Engineer: The target is a bacterial DUF3127 domain-containing protein: MPYEAVGTLYKVFPEQQITERFRKREFILSVQDGMYVQLVKFTLKQDRCNLIEGYKPGAELKVTFSISGREVQGKDGEPLYFTSLDAWKIEPLKDAPMGQDLSSPFDTSDDVPF

The starting antibody Fv, numbered sequentially along each chain, is: VH: EVQLEQSGAELMKPGASVKISCKATGYNFTDYLIEWIKQRPGHSLEWIGEIGVFPHFTYYNEKVKGKVTFTADASSNTAYMQLSSLTSEDSAVYYCARDDGIIDYWGQGTTLTVSS VL: DIELTQSPATLSVTPGDSVSLSCRASQSVLSFLHWYQQKSHESPRLLIKYANKLESGIPSRFSGSGSGTDFTLSINSVETEDFGVYFCQQNFKDPYTFGGGTKLDIK

Analyst: Every structure and binding outcome here is computed, not measured.

Engineer: The first candidate swaps light chain (LC) F to L at position 32, Y to E at 50, K to T at 93 and Y to F at 96. F32 rests on target L51 and Y55, Y50 on target N50, and Y96 grazes target K89.

Analyst: This is expected to hurt binding badly, and no reliable pose emerges. E50 may put an unwelcome negative charge near target D47. The starting design remains the current lead.

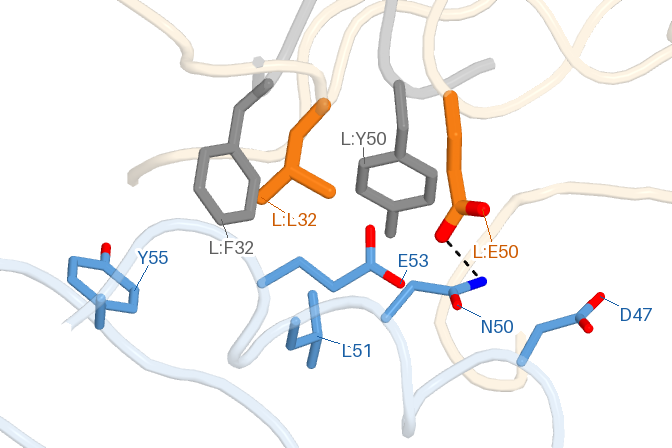
LC F to L at 32 and Y to E at 50 near target N50, L51 and Y55, with old side chains gray, new ones orange and the target blue. Here and below, any dashes link polar atoms that lie close in one sampled model; only those that persist from model to model count as bonds in the text.

Engineer: What about heavy chain (HC) F to W at position 57 and D to E at 100, with LC K to V at 93? F57 touches target P2 and T64. D100, in CDR-H3, lies against target D47 and shares a backbone hydrogen bond with R48.

Analyst: The set is predicted to diminish binding sharply, leaving the pose uncertain. Both HC side chains grow, so crowding is possible.

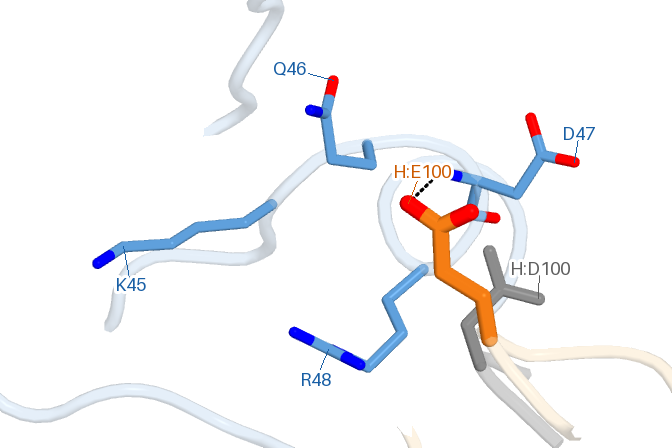
HC D to E at 100 near target D47 and R48.

Engineer: Next come HC Y to F at position 59, and LC S to N at 28 and F to Q at 32. Y59 hydrogen-bonds to target E4 and T64, S28 has no lasting contact, and F32 meets target L51 and Y55.

Analyst: These are expected to help, and become the current lead. F59 loses the hydrogen bonds but lies against target T64 and K89. N28 reaches target M98, and Q32 hydrogen-bonds to the target's L51 backbone. Those gains may outweigh the lost hydroxyl.

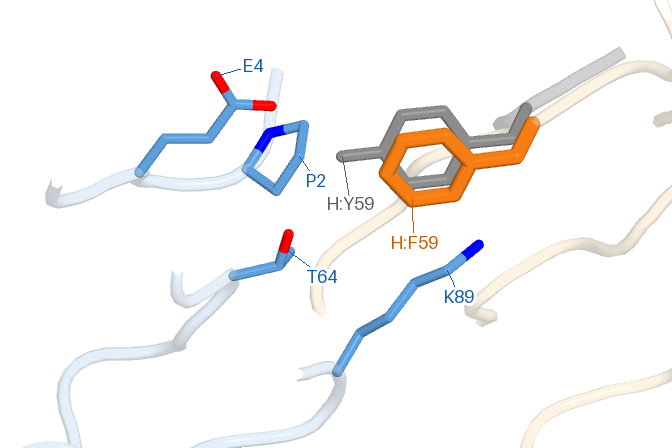
HC Y to F at 59 near target E4, T64 and K89.

Engineer: Take HC F to Y at position 57 and D to S at 99, with LC N to S at 28. F57 now touches target P2 and W88, D99 brushes target R48, and N28 meets target M98.

Analyst: They are expected to hurt considerably. Without a dependable pose, the cause is unclear.

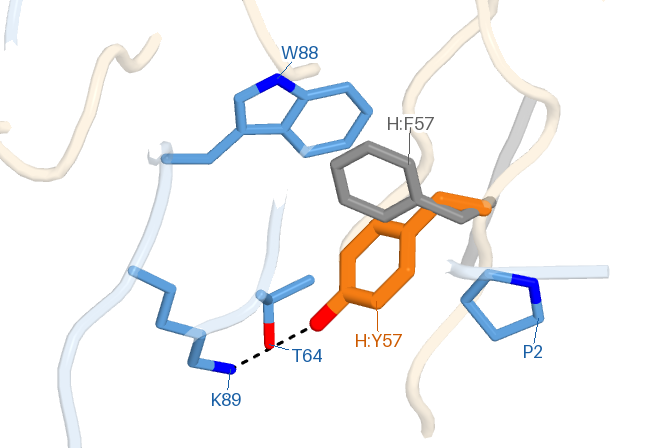
HC F to Y at 57 near target P2, T64 and W88.

Engineer: And HC D to H at position 100 and I to Y at 102, with LC Y to Q at 50 and K to H at 93? D100 bonds to target R48's backbone, I102 touches target D47, Y50 meets target N50, and K93 now pairs with target D95.

Analyst: The combination is predicted to diminish binding greatly, with no trustworthy pose. Two new CDR-H3 rings might crowd target D47.

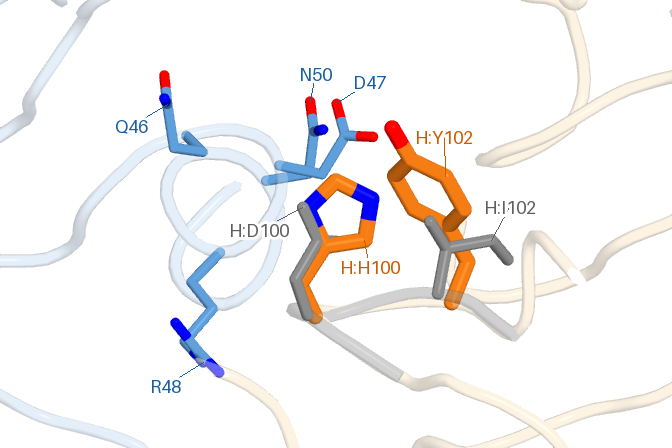
HC D to H at 100 and I to Y at 102, overlaid on the earlier pose near target D47 and R48.

Engineer: Consider HC Y to F at position 32, with LC N to D at 28, Y to H at 50 and K to N at 93. The old residues respectively graze target W88, touch M98, rest on N50 and pair with D95.

Analyst: Expect this to hurt substantially. The pose is unresolved, but adding an acid and removing a base may suit the target's acidic tail poorly.

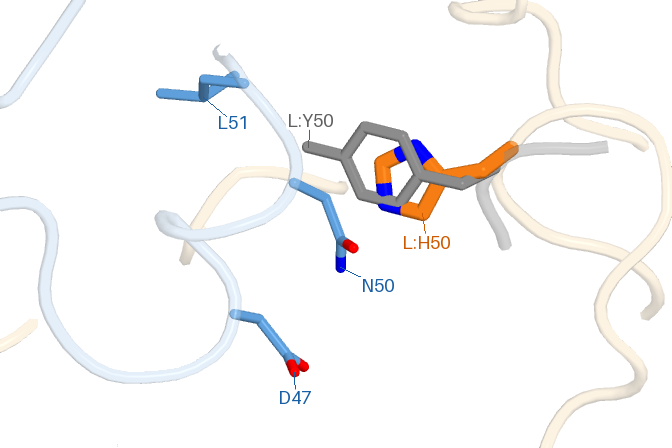
LC Y to H at 50 near target D47, N50 and L51.

Engineer: How about LC N to S at position 28, Y to W at 50 and Y to F at 96? These touch target M98, N50 and, faintly, K89.

Analyst: Predicted binding is essentially unchanged, so the current lead stays. S28 and F96 make no lasting contacts, while W50 hydrogen-bonds to target D47 and covers N50 and L51. A large aromatic seems to fit this helical patch, though gains and losses could cancel.

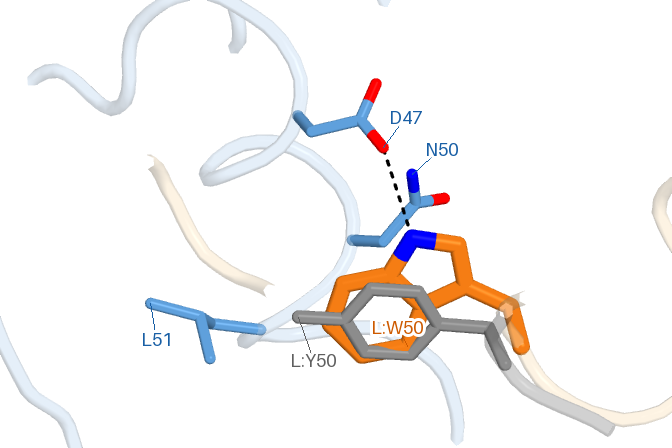
LC Y to W at 50 near target D47, N50 and L51.

Engineer: Now HC L to F at position 33, F to G at 54 and P to I at 55, with LC K to R at 93. L33 rests on target W88, which F54 skims. P55 touches target S66, and K93 pairs with target D95.

Analyst: This candidate is predicted to boost binding and becomes the current lead. F33 and I55 both lie against target W88, while G54 makes no lasting contact. R93 hydrogen-bonds to target P92's backbone and touches F114. Hydrophobic cover for the tryptophan plausibly contributes, although HC F57 leaves it.

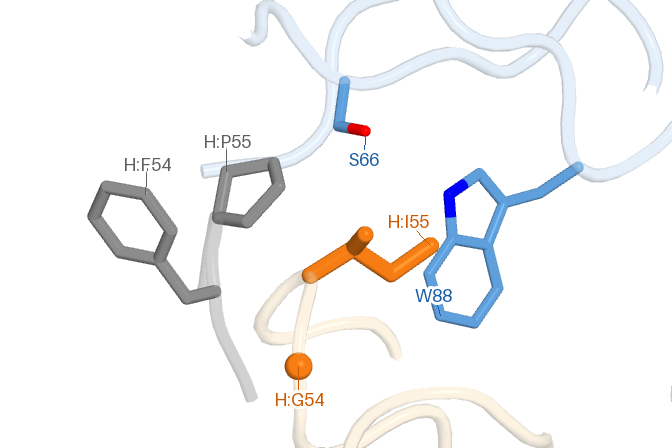
HC P to I at 55 and F to G at 54 near target S66 and W88.

Engineer: What of HC I to M at position 34 and H to N at 56, with LC S to T at 31? Only H56 has a steady contact, with target M1.

Analyst: They are expected neither to help nor to hurt, and are not kept. N56 skims target M1 and P2, T31 skims target E53, and M34 makes no steady contact. These positions seem peripheral.

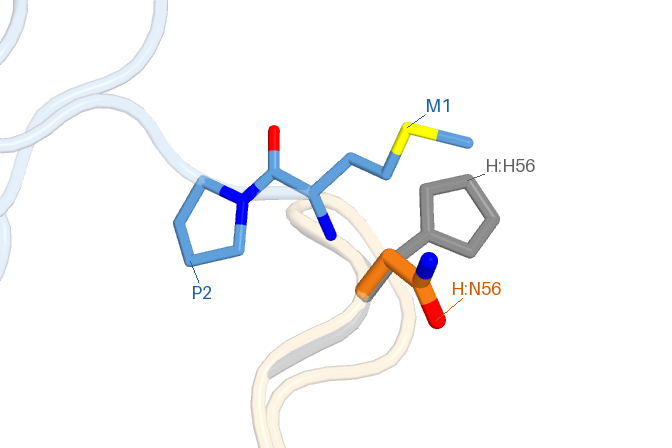
HC H to N at 56 near target M1 and P2.

Engineer: Suppose LC takes K to Y at position 49, F to D at 92 and R to K at 93. Framework K49 forms a salt bridge with target D47, F92 lies on target Y55 and P92, and R93 bonds to that proline's backbone.

Analyst: That is predicted to diminish binding severely, with no credible pose. Losing a salt bridge and putting charge on a hydrophobic patch could both be costly.

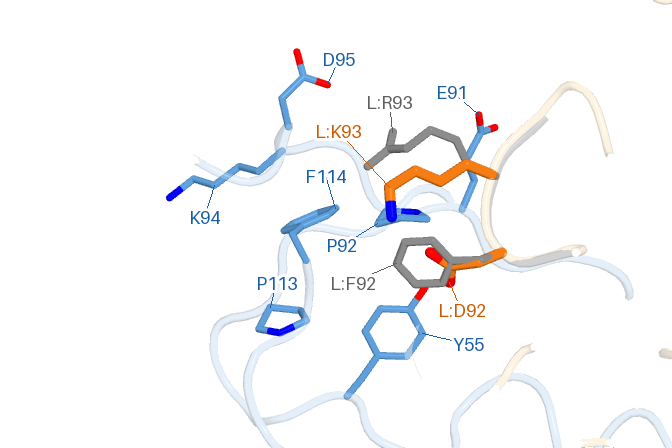
LC F to D at 92 and R to K at 93, overlaid on the earlier pose near target Y55, E91 and P92.

Engineer: Then HC D to S at position 31, E to Y at 50 and D to G at 99, with LC L to K at 30? D31 makes a backbone hydrogen bond to target R48, which D99 brushes. E50 pairs with target K89, and L30 rests on target G54 and Y55.

Analyst: These are expected to hurt heavily, and the pose is unreliable. Removing K89's partner and replacing a packing leucine with a charge are plausible causes.

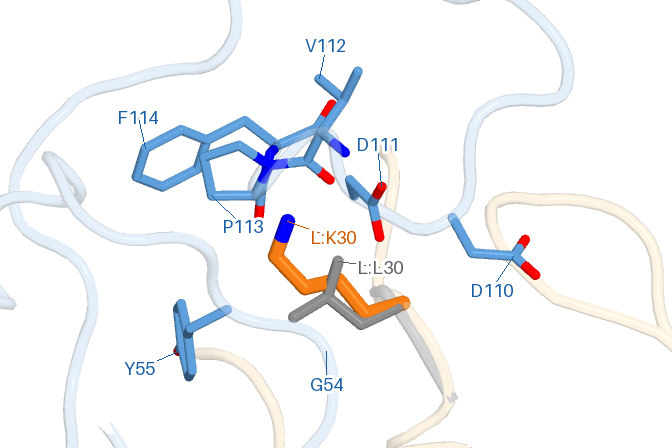
LC L to K at 30, overlaid on the earlier pose near target G54 and Y55.

Engineer: Another candidate combines HC H to N at position 56 and D to G at 99 with LC F to I at 92. H56 touches target M1, D99 brushes target R48, and F92 covers target Y55 and P92.

Analyst: Together they are expected to help, giving a new current lead. N56 and G99 make little or no contact, and I92 keeps target P92. LC R93 gains a salt bridge with target E91. HC D31 and D100 lose their backbone bonds to target R48, but D100 now forms a salt bridge with it. Glycine and the smaller isoleucine may let the loops settle into these pairings.

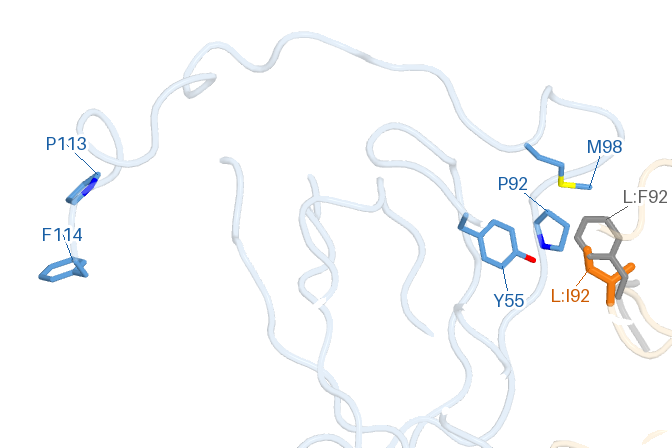
LC F to I at 92 near target Y55 and P92.

Engineer: What about HC D to E at position 100, with LC I to S at 92 and R to K at 93? D100 pairs with target R48, I92 touches target P92, and R93 holds target E91 and P92.

Analyst: The swaps are predicted to diminish binding steeply. E100 still pairs with target R48, but HC I102 leaves target D47. S92 makes only glancing contacts, and K93 loses the salt bridge and backbone bond. Lysine may be unable to reproduce arginine's spread of hydrogen bonds.

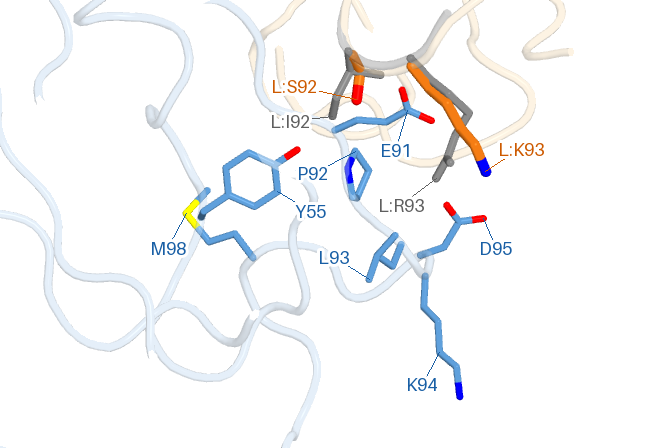
LC R to K at 93 and I to S at 92 near target E91 and P92.

Engineer: Take HC F to Y at position 33, F to I at 57, D to L at 100 and G to S at 101. F33 touches target W88 and K89, and F57 target P2, T64 and K89. D100 pairs with target R48, which G101 skims.

Analyst: This is expected to hurt a great deal, with no convincing pose. Leucine cannot form the salt bridge, though any of these swaps could contribute.

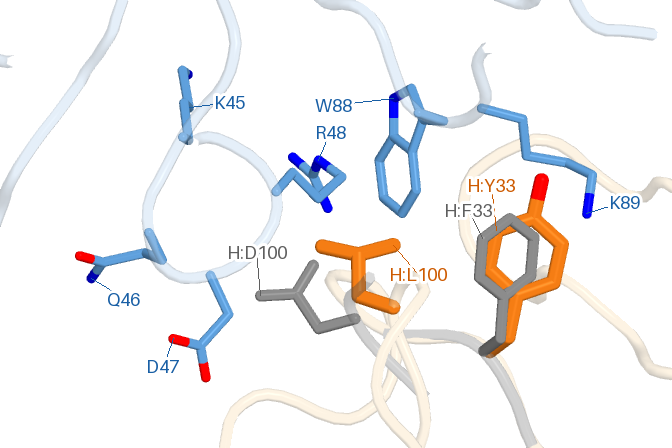
HC D to L at 100 and F to Y at 33, overlaid on the earlier pose near target R48, W88 and K89.

Engineer: And HC D to Y at position 100, with LC Y to H at 50, D to G at 94 and Y to R at 96? D100 pairs with target R48, Y50 touches target N50, and D94 and Y96 both bond to target K89.

Analyst: They are predicted to diminish binding. Y100 lies against target D47, R48 and N50, H50 only skims N50 and E53, and neither G94 nor R96 holds target K89. New hydrogen bonds elsewhere apparently cannot offset the lost salt bridges.

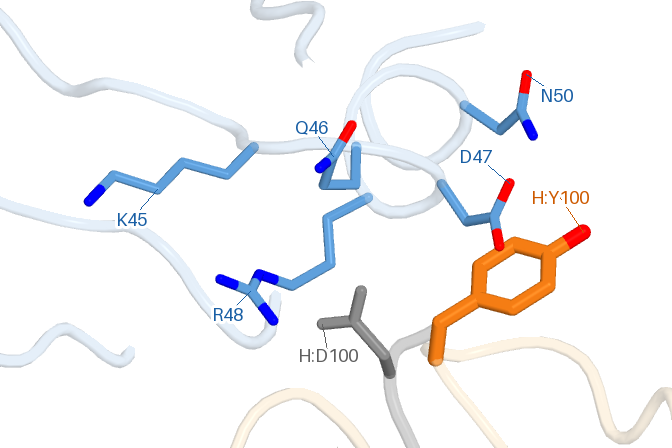
HC D to Y at 100 near target D47, R48 and N50.

Engineer: Which design is best overall?

Analyst: The current lead, last updated with HC N56 and G99 and LC I92. It is predicted to bind far better than the start, with moderate confidence in its interface: VH: EVQLEQSGAELMKPGASVKISCKATGYNFTDYFIEWIKQRPGHSLEWIGEIGVGINFTFYNEKVKGKVTFTADASSNTAYMQLSSLTSEDSAVYYCARGDGIIDYWGQGTTLTVSS VL: DIELTQSPATLSVTPGDSVSLSCRASQNVLSQLHWYQQKSHESPRLLIKYANKLESGIPSRFSGSGSGTDFTLSINSVETEDFGVYFCQQNIRDPYTFGGGTKLDIK

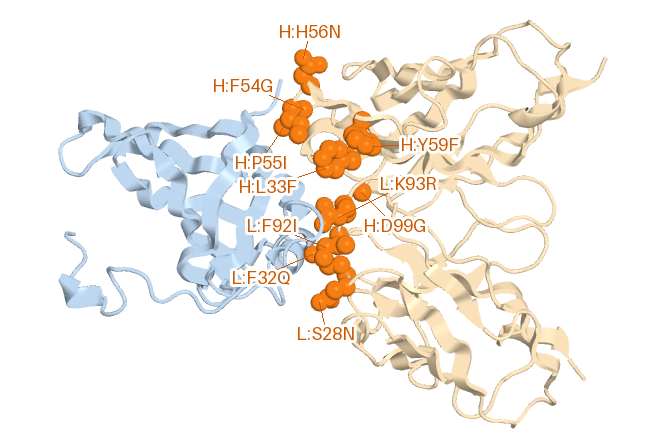
The final complex, with the target pale blue, the binder pale orange and changed side chains as orange spheres.

Engineer: What does this target want from a binder?

Analyst: Swaps came in groups, so individual credit is tentative. The predictions favor hydrophobic HC F33, I55 and F57 over target W88, K89 and P2, and LC L30 and I92 against target Y55 and P92. At the helix, they favor a large aromatic at LC 50 and a hydrogen-bonding glutamine at LC 32.

They also favor matched charges: HC D100 for target R48, HC E50 and LC D94 for target K89, LC K49 for target D47, and LC R93 for target E91. They argue against breaking those pairs, replacing HC F57 or making LC 30 or 92 polar. Even matching the charge may not suffice, since every candidate replacing HC D100 or LC R93 is predicted to bind worse.